The target is a bacterial protein containing a transketolase C-terminal domain, and the sequence used here may represent just one domain of it. The binding site spans a helical stretch and adjoining loop, with nearby strand and terminal residues. The binder is a 91-residue minibinder.

Target sequence: MAEPIEIGKADVVRVGKDLTLIAYGAMVPRVVDAANKLADDGIEAEVIDLMTISPLDEDTIIQSVKKTGRAVVVHEASRSFGVGAELCARINDKAFFHLEAPVKRVTGYDIHPPFFAREQHYLPSVLRIYDEARETLSI

Starting binder sequence: SLYEEIKKLVEENQPTAEELLAQVEEWFAEGKFPGWKLRQVELVYDPEKDRTMLKASSSKPNKSDGGETKSHVKVTFDKDDNVLKILSGTN

Structure prediction before any mutation:
């Protein structure tokens, strides 16, 4: 048999120095696309795919946030609400004084002026992820 | 909260970093935040950015089992003692 797979480890999909984007599951491709847009602006986003949410790979996340000083957690509101809060708490516990901006959470709760988006099943768009990343960089 | 009192003081008085540090120490000495203990307050200079950071951490025992709720506040001053940002976080 091959070596055992190391369960509970996050994957650093993209190395960067300017901010850390954290996601899992269906959000990962959209976060990568947002990182590509940021790169067009000369911004190097680090992208972490959590791979699993139980257990969380805290060490990978904390090491990245200490390096970049800025973190954006991107998740589905209905599935990952508790994971987002737990990540924020762990970052504040272990990396707070390395932060240059508050940890940002980006979920599917968009409010559209002419049309109300469904709260619990709406995935954050690439442009919204990009815009929120730019916002945290401006702080 | 400590964050709210710091924010109010900064808006009203524009304290220096040393004045803010002394004020935080005084607030905890006089018991302004019931149940909270001051764990850390210090000034740290960042020579790369030429900025000074006030770091403050406090904690409160949880009701149940002896764990703690922690709160952190960071105030960043430029070289002229202007406040650039105030950050707060709780674990």
């Amino acid at each position: 048999m091959a070596e055992p797979i190391e369960i509970g480890k996050a994957d650093v999909v993209r190395v960067g120095k300017d901010l850390t984007l954290i996601a899992y599951g269906a959000m990962v491709p959209r976060v990568v696309d947002a990182a590509n847009k940021l790169a067009d602006d000369g911004i190097e986003a680090e992208v972490i795919d959590l791979m699993t949410i139980s257990p969380l790979d805290e060490d990978t996340i904390i090491q990245s946030v200490k390096k970049t000083g800025r973190a954006v957690v991107v998740h589905e509101a209905s599935r990952s609400f508790g994971v987002g809060a737990e990540l924020c708490a762990r970052i504040n516990d272990k990396a707070f004084f390395h932060l240059e901006a508050p940890v940002k959470r980006v979920t599917g709760y968009d409010i559209h002026p002419p049309f109300f988006a469904r709260e619990q099943h709406y995935l954050p768009s690439v442009l919204r992820i990009y815009d929120e990343a730019r916002e945290t960089l401006s702080i | 909260s400590l964050y709210e009192e710091i924010k109010k003081l900064v808006e009203e008085n524009q304290p220096t970093a040393e004045e803010l540090l002394a004020q935080v120490e005084e607030w905890f000495a006089e018991g302004k935040f019931p149940g909270w203990k001051l764990r850390q307050v210090e000034l740290v200079y960042d020579p790369e950015k030429d900025r000074t950071m006030l770091k403050a951490s406090s904690s409160k025992p949880n009701k149940s089992d002896g764990g703690e709720t922690k709160s952190h506040v960071k105030v960043t001053f430029d070289k002229d003692d202007n406040v650039l940002k105030i950050l707060s976080g709780t674990n």

On the target, the site comprises Ala89, Asn92, Asp93, Phe96, Phe97 and His98 in helical structure, Leu99, Glu100, Ala101, Pro102 and Ile139 in loops, and Arg70 in a strand. It thus sets exposed aromatic rings between acidic side chains. All structures and binding outcomes described here are computed, and none is measured. Each step modifies the template, meaning the best design so far, and is compared with it.

## Step 1: K55M/K85N

In the presence of K55M/K85N, predicted binding appears diminished. Binder Met55, on strand 2, rests against target Phe97 as the lysine did. On strand 4, binder Lys85 had formed a salt bridge with target Glu100 and hydrogen bonds to the backbone of Glu100 and Ile139, despite the like charge of target Arg70 nearby. The shorter, neutral asparagine only grazes Glu100, making it the likelier cause.

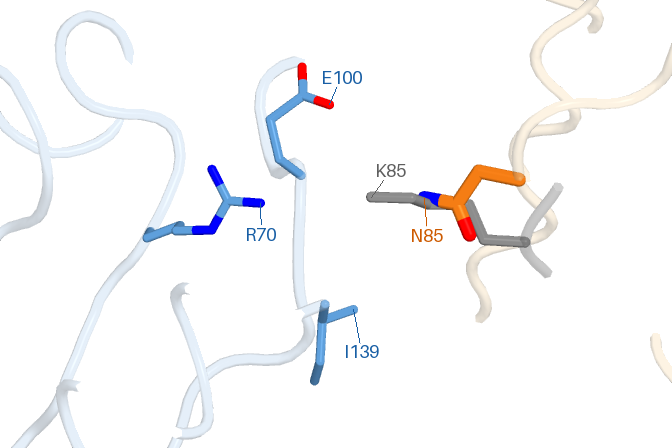
Close-up of K85N with target Arg70, Glu100 and Ile139, showing the old side chain in gray, the new one in orange and target residues in blue. In every panel, a dashed line is a polar contact in that particular model; the text goes by what most predictions agree on, which may be fewer bonds.

## Step 2: L9F

Modelled binding after L9F remains comparable. Binder position 9 lies in helix 1 and makes no consistent target contact as either leucine or phenylalanine, so the starting design stays the template.

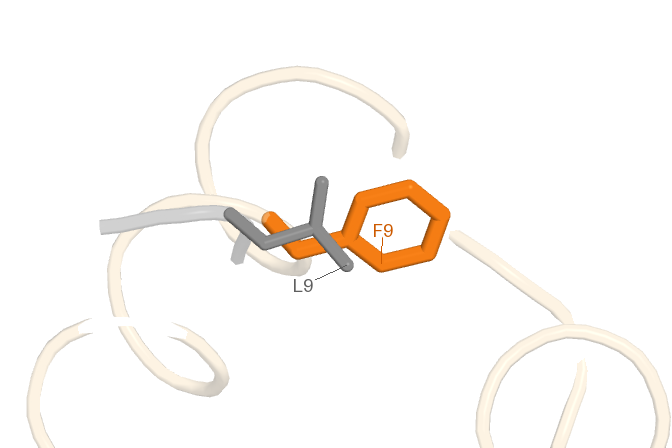
Close-up of L9F, with no target residue near enough to draw.

## Step 3: E4D/L87K

The predicted effect of E4D/L87K is strongly unfavorable, and the complex cannot be modelled reliably. Binder Glu4 lay away from the interface in helix 1, whereas Leu87, on strand 4, nestled among target Phe96, Glu100, Ala101 and Pro102. Placing a charge in this largely nonpolar patch is the more plausible cause.

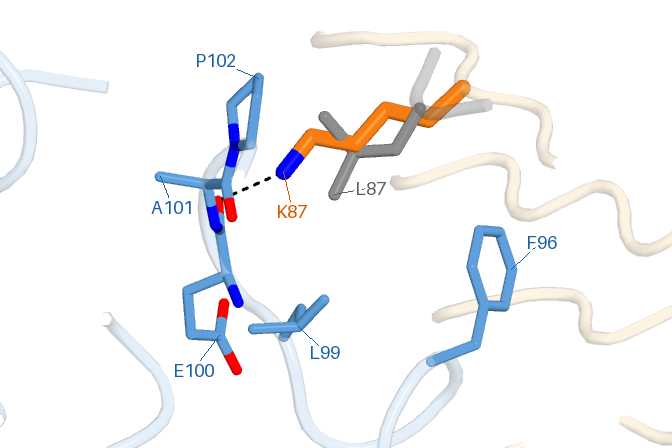
Close-up of L87K with target Phe96, Leu99, Glu100, Ala101 and Pro102.

## Step 4: K85D/N91S

With K85D/N91S, computed affinity falls and the binding arrangement becomes uncertain. An aspartate at binder position 85 would face target Glu100 with a like charge, while serine may be too short to keep the hydrogen bond from binder Asn91 to target Asp93. Either could contribute.

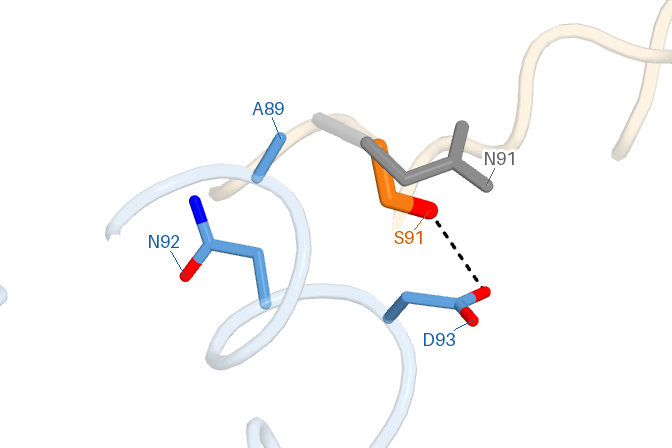
Close-up of N91S with target Ala89, Asn92 and Asp93.

## Step 5: H72Y

In the presence of H72Y, predicted binding appears enhanced. Binder His72, on strand 3, lay against target Phe96 and Phe97. Tyrosine keeps those contacts, extends to target Asn92 and Asp93, and hydrogen-bonds to Asp93, although binder Asn91 gives up its own bond to that residue. A ring tipped with a hydroxyl seems well suited to this boundary between aromatic and acidic surface. The variant becomes the template.

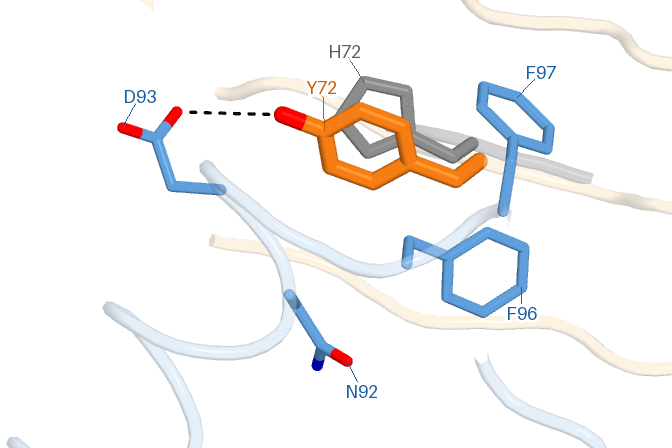
Close-up of H72Y with target Asn92, Asp93, Phe96 and Phe97.

## Step 6: Q40F/K85E

Modelled binding after Q40F/K85E deteriorates sharply, and no dependable complex emerges. Binder Gln40, on strand 1, had only brushed target Phe97. Glutamate at binder position 85 reverses the charge facing target Glu100, probably turning attraction into repulsion, although the new phenylalanine may share responsibility.

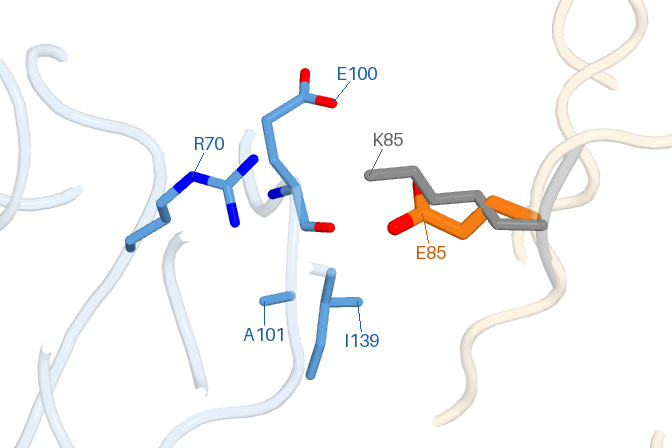
Close-up of K85E, laid onto the earlier design's pose, with target Arg70, Glu100, Ala101 and Ile139.

## Step 7: K55L/V73L

The predicted effect of K55L/V73L is essentially neutral. Binder Leu55 preserves the contact with target Phe97, and position 73, on strand 3, stays marginal to both target phenylalanines. Binder Lys74 loses contact with target Phe96, and Lys85 its hydrogen bond to target Ile139, at no evident net cost. The template is unchanged.

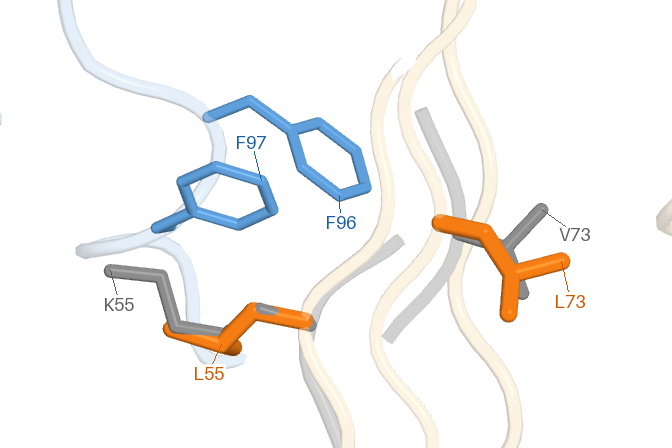
Close-up of K55L/V73L with target Phe96 and Phe97.

## Step 8: K55L/G89Q

With K55L/G89Q, computed affinity declines. Binder Gly89, on strand 4, scarcely reached the target, whereas glutamine contacts target Asn92 and Phe96 and hydrogen-bonds to the former. However, binder Tyr72 and Thr90 lose their interactions with Asn92, and Lys74 its contact with Phe96. Since K55L was tolerated in the previous pairing, the glutamine may be crowding out its neighbors.

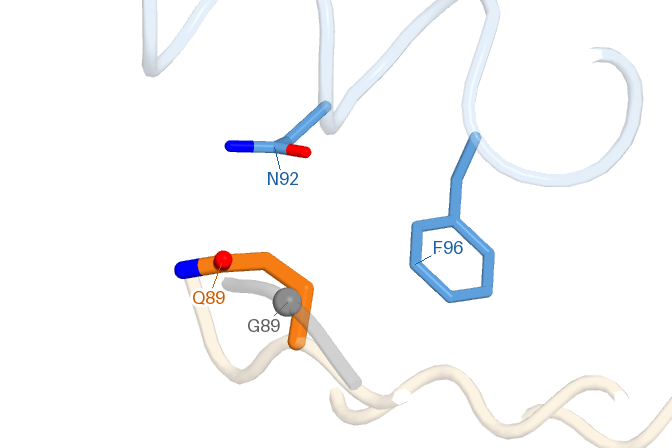
Close-up of G89Q with target Asn92 and Phe96.

## Step 9: V73F/K85R

In the presence of V73F/K85R, predicted binding appears greatly diminished. Binder Phe73 remains as peripheral as the valine. Binder Arg85 keeps the salt bridge to target Glu100 and still lies near target Arg70, but makes none of the lysine's backbone hydrogen bonds. Positive charge alone may therefore be insufficient, though the bulkier residue at position 73 could also disturb the binder.

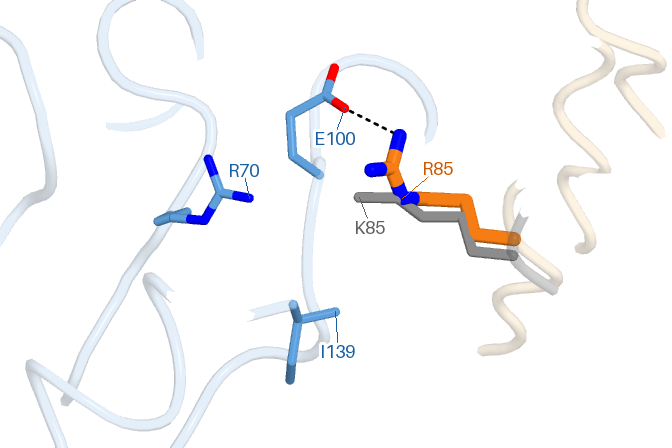
Close-up of K85R with target Arg70, Glu100 and Ile139.

## Step 10: V41G

Modelled binding after V41G is little changed. Neither residue at this strand 1 position of the binder engages the target consistently. Binder Met53 gains contact with target Phe97 without evident benefit, and the substitution is not retained.

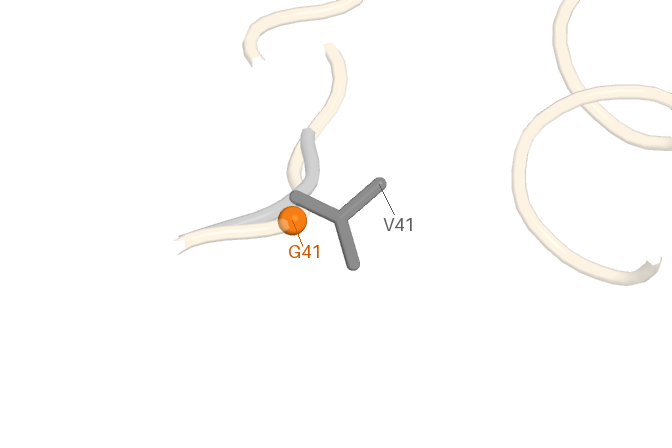
Close-up of V41G, with no target residue near enough to draw.

## Step 11: L87F

L87F has no appreciable predicted effect. Binder Phe87 covers the same patch as leucine, namely target Phe96, Glu100, Ala101 and Pro102, and adds Leu99. The patch apparently accepts a larger hydrophobic group without rewarding it, and the template keeps leucine.

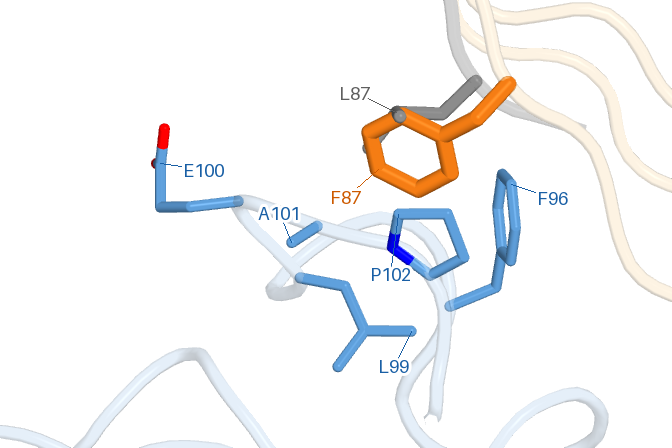
Close-up of L87F with target Phe96, Leu99, Glu100, Ala101 and Pro102.

## Step 12: K70R/Y72W

With K70R/Y72W, computed affinity drops. On strand 3, binder Lys70 had formed a salt bridge with target Asp93, which arginine hardly reaches. Binder Trp72 touches the same residues as tyrosine but lacks its hydrogen bond to Asp93. Both polar links to this aspartate disappear together, so their separate costs are unresolved.

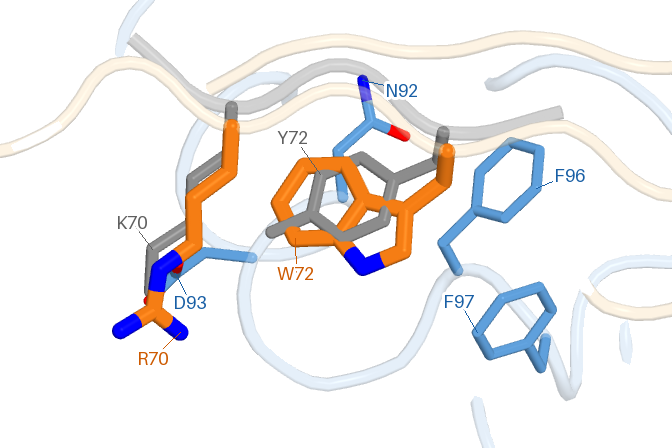
Close-up of K70R/Y72W with target Asn92, Asp93, Phe96 and Phe97.

## Step 13: K55Q/K70I

In the presence of K55Q/K70I, predicted binding appears stronger. Binder Gln55 still rests against target Phe97, while Ile70 gives up the salt bridge to target Asp93. Binder Lys85 gains packing against target Glu100, but Tyr72 loses its packing against Asp93, and Lys74 and Leu87 theirs against target Phe96. These contacts do not explain the gain, though they suggest that the salt bridge is dispensable. Both substitutions enter the template.

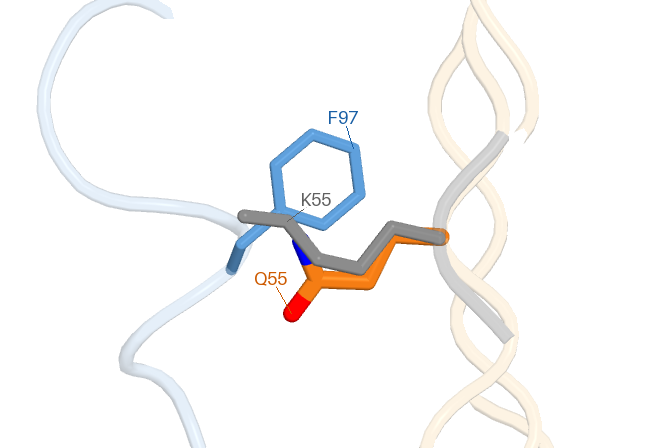
Close-up of K55Q with target Phe97.

## Step 14: L87I/G89A

Modelled binding after L87I/G89A improves. Binder Ile87 trades contact with target Glu100 for Phe96 while keeping Leu99, Ala101 and Pro102, and the methyl group of binder Ala89 settles against target Asn92 and Phe96. Binder Asn91 gains hydrogen bonds to target Asn92 and the backbone of target Ala89, but no longer packs against Asp93, and binder Thr90 loses its backbone bond to Asn92. Compact nonpolar groups seem to fit this surface closely, although neither substitution can be credited alone. Both are carried forward.

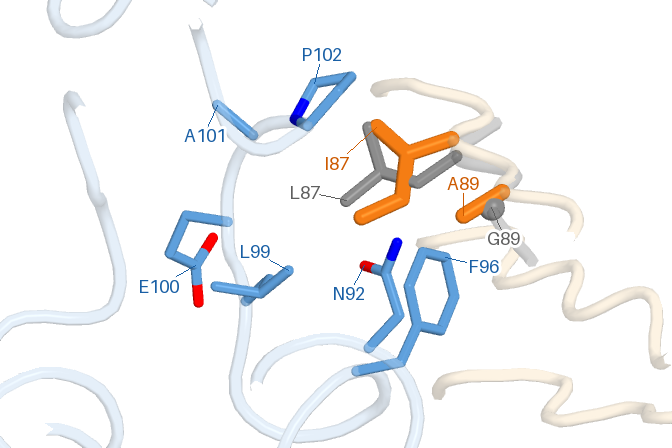
Close-up of L87I/G89A with target Asn92, Phe96, Leu99, Glu100, Ala101 and Pro102.

## Step 15: L9F/D65T

The predicted effect of L9F/D65T is negligible. Binder position 9, in helix 1, and position 65, in a loop, lack persistent target contacts before and after substitution. The template stays as it is.

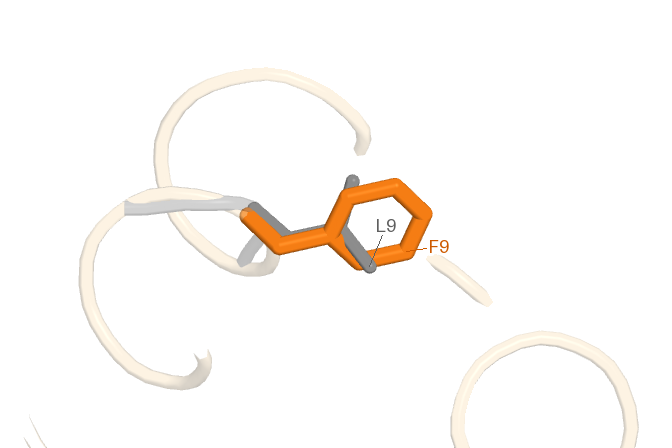
Close-up of L9F, with no target residue near enough to draw.

## Step 16: S88A

With S88A, computed affinity holds about level. Binder Ser88, on strand 4, only skimmed target Phe96, and alanine skims both Phe96 and Pro102. Binder Ala89 loses contact with target Asn92 with little apparent consequence, and the template keeps serine.

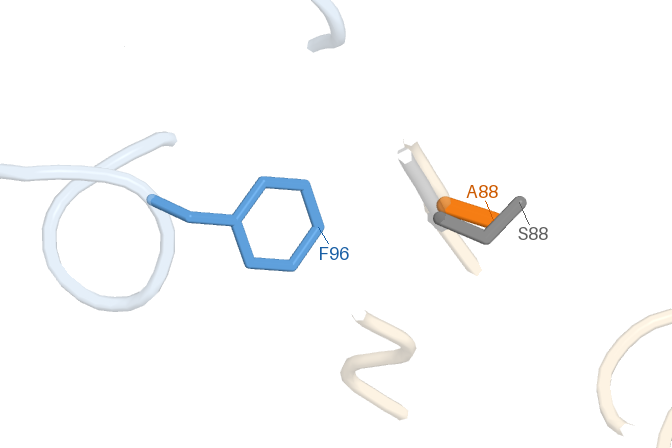
Close-up of S88A with target Phe96.

## Step 17: Y72H

In the presence of Y72H, predicted binding appears weaker. The restored binder histidine still meets target Phe96 and Phe97, but replaces the hydrogen bond to target Asp93 with one to the backbone of Asn92. Binder Asn91 also loses its interactions with target Ala89 and Asn92. This reversal supports a contribution from tyrosine itself, and the template retains it.

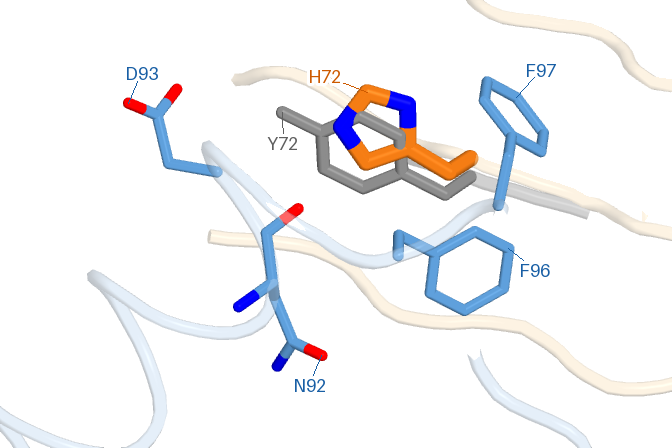
Close-up of Y72H with target Asn92, Asp93, Phe96 and Phe97.

## The resulting design

The best design is the template from step 14, carrying K55Q/K70I/H72Y/L87I/G89A. It is predicted to bind far better than the starting design, with a confidently modelled interface.

Final binder sequence: SLYEEIKKLVEENQPTAEELLAQVEEWFAEGKFPGWKLRQVELVYDPEKDRTMLQASSSKPNKSDGGETISYVKVTFDKDDNVLKIISATN

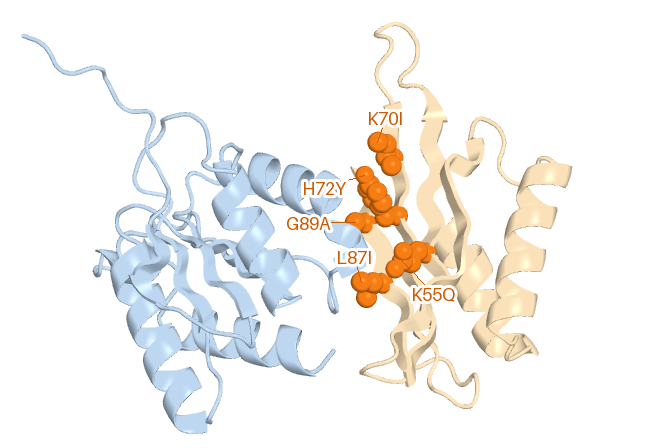
The whole final complex, with the target in pale blue, the binder in pale orange and side chains that differ from the start as orange spheres.

The predictions favor a binder whose strands cover target Phe96 and Phe97 and anchor to the polar groups on either side. At binder position 72 they favor tyrosine, which contacts both rings and hydrogen-bonds to target Asp93. Position 87 suits a hydrophobic residue against target Leu99, Ala101 and Pro102, and position 89 a small one, with isoleucine and alanine the preferred pair. Position 55 accepts uncharged side chains against Phe97, and position 70 need not be charged.

Around target Glu100, the predictions favor keeping binder Lys85, with its salt bridge and backbone hydrogen bonds. Every variant replacing it fares worse, although each carries a second substitution. Binder Lys49 and Arg51 also pair with Glu100, and Lys74 bonds to the target backbone at Phe97 and Leu99, but these remain untested by substitution. The choices to avoid, on the same computed and mostly paired evidence, are any of the tested replacements for Lys85, a charge at 87, a long side chain at 89, and histidine or tryptophan at 72. The substitutions tried away from the interface offer no predicted gain.